Biochemist: A tryptophan sits on a helix at the site on this target, a nucleotidyltransferase family protein from Terriglobus sp. We have a nanobody against it, numbered sequentially along the chain.

The target: MTHDRALQILREHEPDFKAKSVTHLRLFGSVARDEATNTSDVDVMVDFDPDLTLTLWEMSSVRLDLCDFLSTPVDLVREKTLKPHIRERALREAVLAF

The starting nanobody: QVQLVESGGGLVQAGASLRLSCAASGSIFNLPNALLGWYRQAPGKQRELVAAIDALTGSTNYADSVKGRFTISRDRAKNMVYLQMNSLKPEDTAVYYCNFNDLRPGAGRNSWGQGTQVTVSS

Structural biologist: That tryptophan is W57, and the binder's L49, A52, N61 and A63 surround it. The complexes are all models, so each binding outcome is a prediction, not a measurement.

Biochemist: Each design edits the best so far, the parent. First is L35V + L103D, written L35->V + L103->D. What do those binder leucines touch?

Structural biologist: L35 in CDR1 rests against target L56, and L103 in CDR3 against target L56, M59, S60 and R63. The design ranks worse, with no reliable pose. Shortening one leucine and charging the other probably weakens a hydrophobic patch.

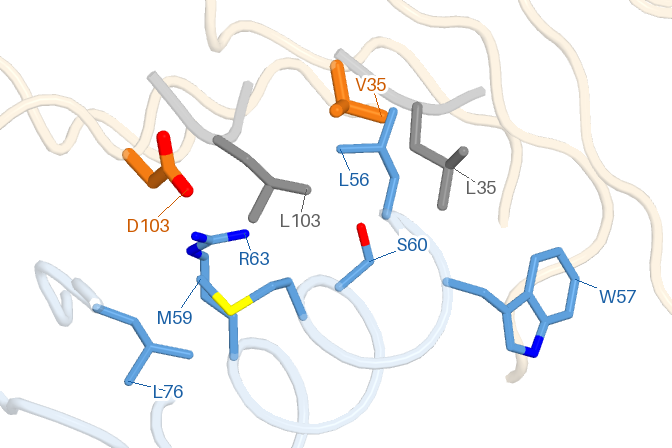
L35->V + L103->D near target L56, M59 and R63, with old side chains gray, new ones orange and target residues blue. Each close-up shows one of several predicted models, with close polar atoms joined by dashes; the text counts only contacts that most of the models share.

Biochemist: And G108->H + R109->I, in CDR3?

Structural biologist: G108's backbone hydrogen-bonds to target R63, and R109 forms a salt bridge with target D41. Predicted binding is about unchanged. I109 only grazes R63, but H108 hydrogen-bonds to D41 and leans on target D75, perhaps compensating.

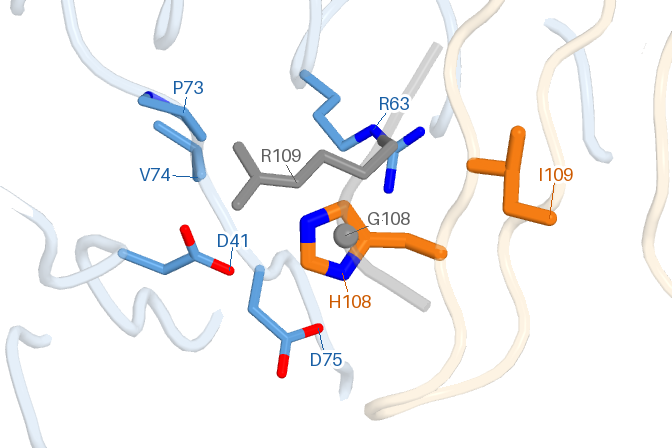
G108->H + R109->I beside target D41, R63 and D75.

Biochemist: What about N61->V + P105->K?

Structural biologist: N61 in CDR2 lies against target W57, while P105 in CDR3 brushes target D75, V77 and T81. The pair is predicted to impair binding, and the placement becomes uncertain. A branched valine may fit poorly beside the tryptophan, though either edit could be responsible.

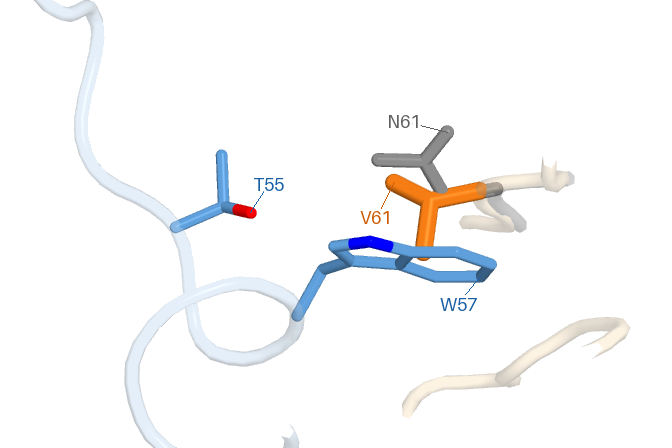
N61->V by target T55 and W57, laid onto the parent's pose.

Biochemist: N99->D + L103->K?

Structural biologist: N99 in CDR3 lightly touches target S60 and L64, and L103 lies on the patch around M59. This ranks worse, without a dependable pose. Lysine would put a positive charge near target R63, plausibly a poor substitute for leucine.

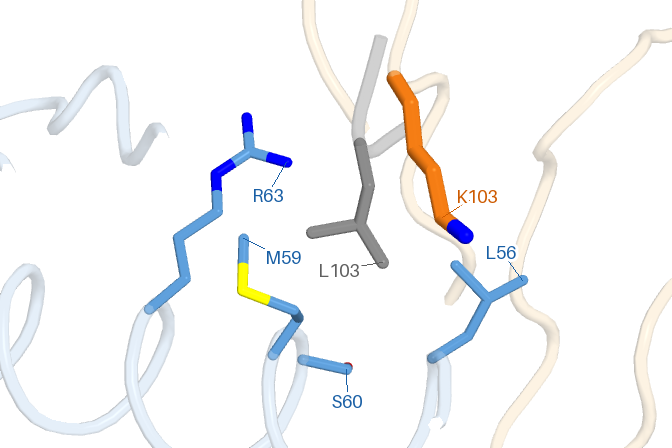
L103->K near target M59 and R63, laid onto the parent's pose.

Biochemist: How does D54->Y + N101->E fare?

Structural biologist: D54 in CDR2 skims target L56, and N101 in CDR3 hydrogen-bonds to target S60 and R63. The edits are predicted to impair binding, and no clear pose emerges. Glutamate may be too long for that spot, or tyrosine too bulky for its own.

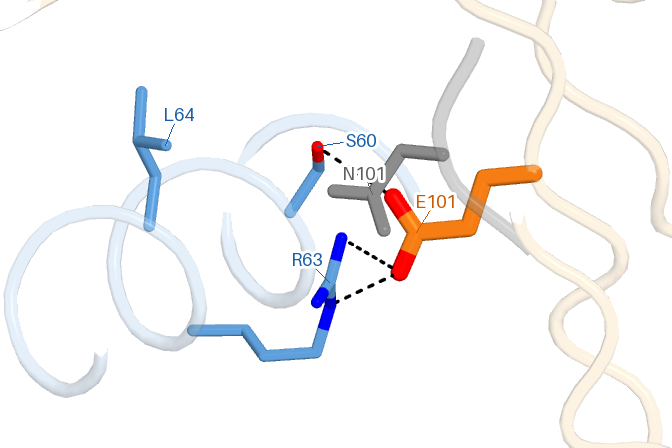
N101->E beside target S60, R63 and L64.

Biochemist: Then A34->P + L103->R?

Structural biologist: A34 in CDR1 just reaches target L56, which L103 also contacts. The design ranks worse and has no trustworthy pose. Arginine could repel target R63, and proline could distort CDR1.

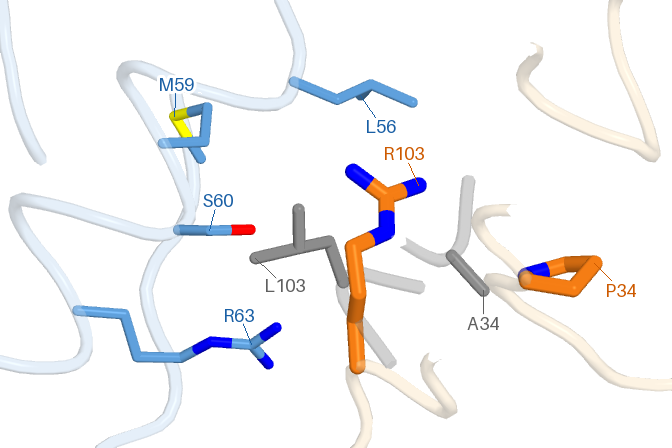
A34->P + L103->R near target L56, M59 and R63.

Biochemist: P105->I + R109->Q?

Structural biologist: These replace the proline skirting target V77 and the arginine paired with target D41. The ranking holds about level. I105 settles against V77, and Q109 makes a backbone hydrogen bond to target R63. The D41 salt bridge appears dispensable.

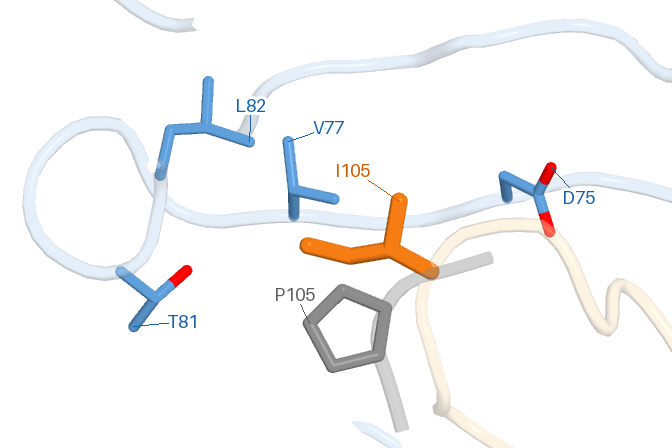
P105->I near target D75, V77 and T81.

Biochemist: And P105->K + R109->V, at the same positions?

Structural biologist: Again the light proline contacts and the D41 bridge go, and again predicted binding hardly moves. K105 forms salt bridges with target D43 and D75, while V109 grazes R63. Since lysine is tolerated here, suspicion for the earlier N61->V + P105->K result shifts toward the valine.

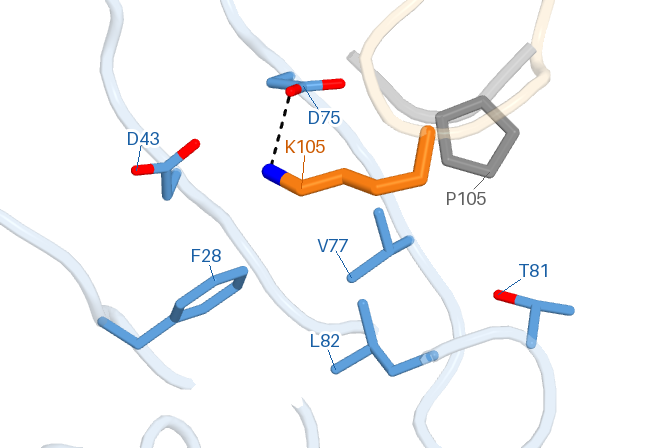
P105->K beside target D43 and D75.

Biochemist: What of L35->G + L103->K?

Structural biologist: Both leucines contact target L56 in the parent. Replacing them is predicted to impair binding, and the pose is unresolved. Every design lacking L103 has ranked worse, suggesting its nonpolar bulk matters, although each carries a second edit.

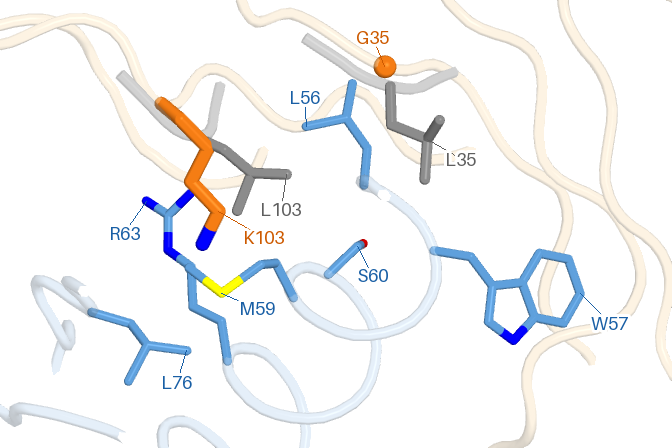
L35->G + L103->K near target L56, M59 and R63, laid onto the parent's pose.

Biochemist: Next, L31->V + N101->D?

Structural biologist: L31 in CDR1 has no stable target contact, and N101 hydrogen-bonds to target S60 and R63. This design ranks far better and becomes the parent. D101 keeps the S60 bond and forms a salt bridge with R63, while V31 stays out of contact. Elsewhere, binder R47 gains a bridge to target D68, and binder D102 loses its backbone bond to R63. Aspartate adds a complementary charge at asparagine's length, so it is the likely cause, though it isn't tested alone.

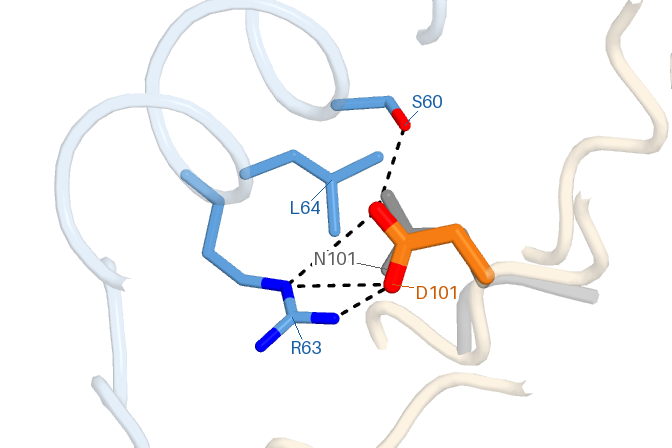
N101->D beside target S60, R63 and L64.

Biochemist: On that parent, L35->Y + D102->E?

Structural biologist: L35 sits against target L56, and D102 in CDR3 now has no lasting contact. The ranking is far worse, with no reliable pose. Tyrosine may crowd the space leucine fills, or glutamate may unsettle CDR3.

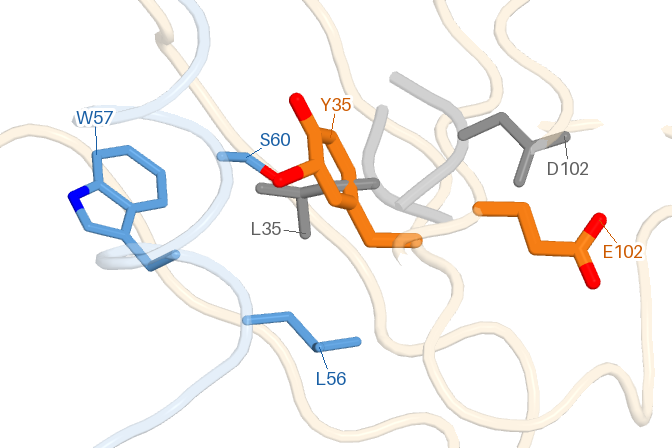
L35->Y + D102->E near target L56, W57 and S60.

Biochemist: And L35->K + D102->S?

Structural biologist: The same leucine on target L56 goes, with the same noncontacting aspartate. This is predicted to impair binding greatly, leaving the placement uncertain. Smaller, larger and charged replacements at 35 all accompany losses, so leucine's shape probably fits closely. A role for D102 in shaping the loop remains possible.

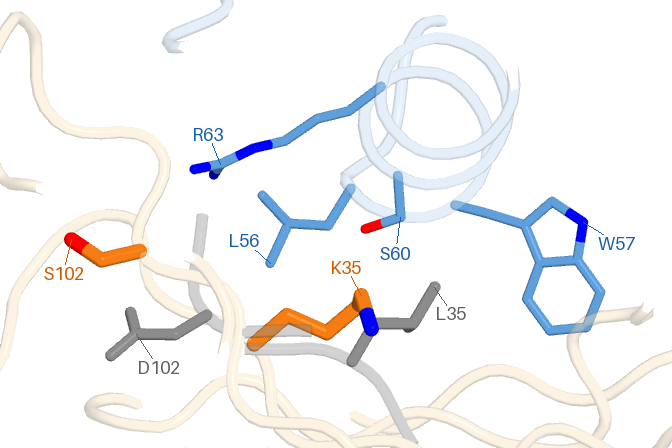
L35->K + D102->S near target L56, S60 and R63.

Biochemist: N33->D + G106->R?

Structural biologist: N33 in CDR1 brushes target L56, and G106 in CDR3 bonds to target D75 through its backbone. The design ranks about even with the parent. Both contacts persist, presumably because a backbone bond needs no particular side chain and aspartate offers leucine nothing new.

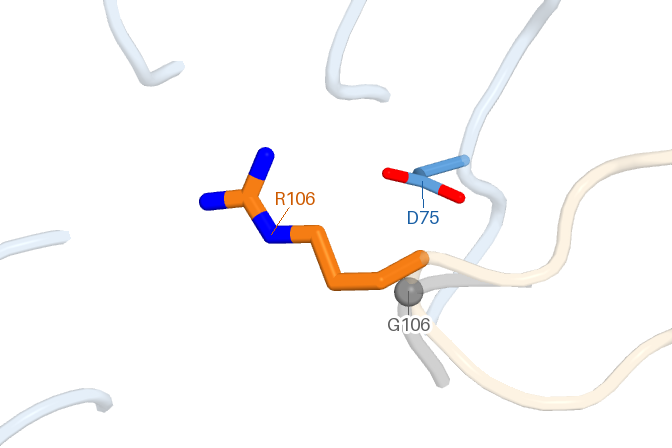
G106->R beside target D75.

Biochemist: What about N33->Y + L56->A, meaning the binder's own L56?

Structural biologist: That CDR2 leucine makes no consistent contact, and N33 only grazes target L56. The pair is predicted to improve binding, and it becomes the parent. Y33 lies against target L56, while A56 remains out of contact. Binder R47 adds a salt bridge to target D65, and L103 loses touch with target L56. The ring probably covers that leucine better, though the alanine may contribute.

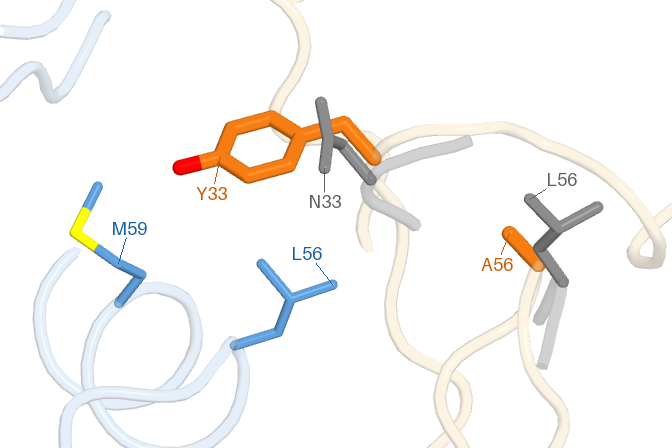
Binder N33->Y + L56->A near target L56 and M59.

Biochemist: From there, N61->I + D101->T?

Structural biologist: N61 flanks target W57, and D101 bonds to S60, touches L64 and pairs with R63. The design ranks far worse, with no credible pose. Threonine cannot form that salt bridge, and isoleucine branches like the earlier valine, so both edits may cost something.

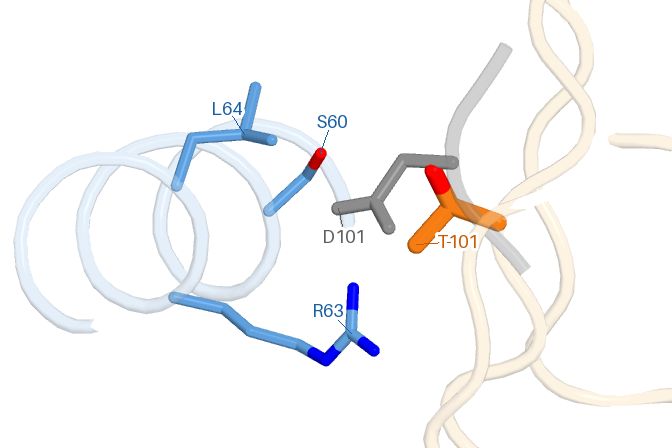
D101->T beside target S60, R63 and L64.

Biochemist: And Y33->G + N110->Y?

Structural biologist: Y33 covers target L56, and N110 in CDR3 rests on target L64. These edits are predicted to impair binding. Y110 contacts L64 and C67, and L103 regains target L56, but G33 scarcely reaches it and binder R47 loses its D65 bridge. This supports a role for the ring at 33, without isolating it.

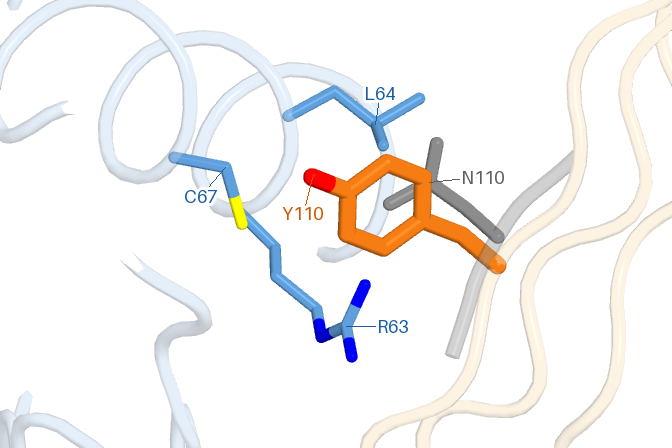
N110->Y near target R63, L64 and C67.

Biochemist: So which design is best overall?

Structural biologist: The one carrying L31->V + N33->Y + L56->A + N101->D. It ranks far better than the start, and its interface is confidently predicted.

Its sequence: QVQLVESGGGLVQAGASLRLSCAASGSIFNVPYALLGWYRQAPGKQRELVAAIDAATGSTNYADSVKGRFTISRDRAKNMVYLQMNSLKPEDTAVYYCNFDDLRPGAGRNSWGQGTQVTVSS

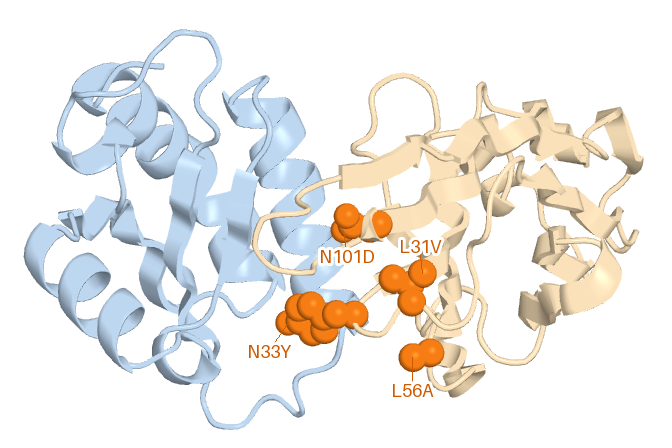
The final complex, with the target pale blue, the binder pale orange and side chains that differ from the start as orange spheres.

Biochemist: What does this target want from a binder?

Structural biologist: The predictions favor a short acidic side chain at binder 101, meeting target S60 and R63. They favor hydrophobic cover nearby: tyrosine at 33 and leucine at 35 on target L56, and leucine at 103 on M59 and S60.

Binder L49, A52, N61 and A63 cradle target W57, while Y39, N110 and W112 meet target L64. In the framework, R47 pairs with target D65 and D68, and Q46 hydrogen-bonds to target D16. Binder positions 105, 106, 108 and 109 accept the changes tried, with no clear gain.

Since all edits come in pairs, the warnings are inferences: avoid charge at 103, replacing L35, valine or isoleucine at 61, glycine at 33, and glutamate or threonine at 101.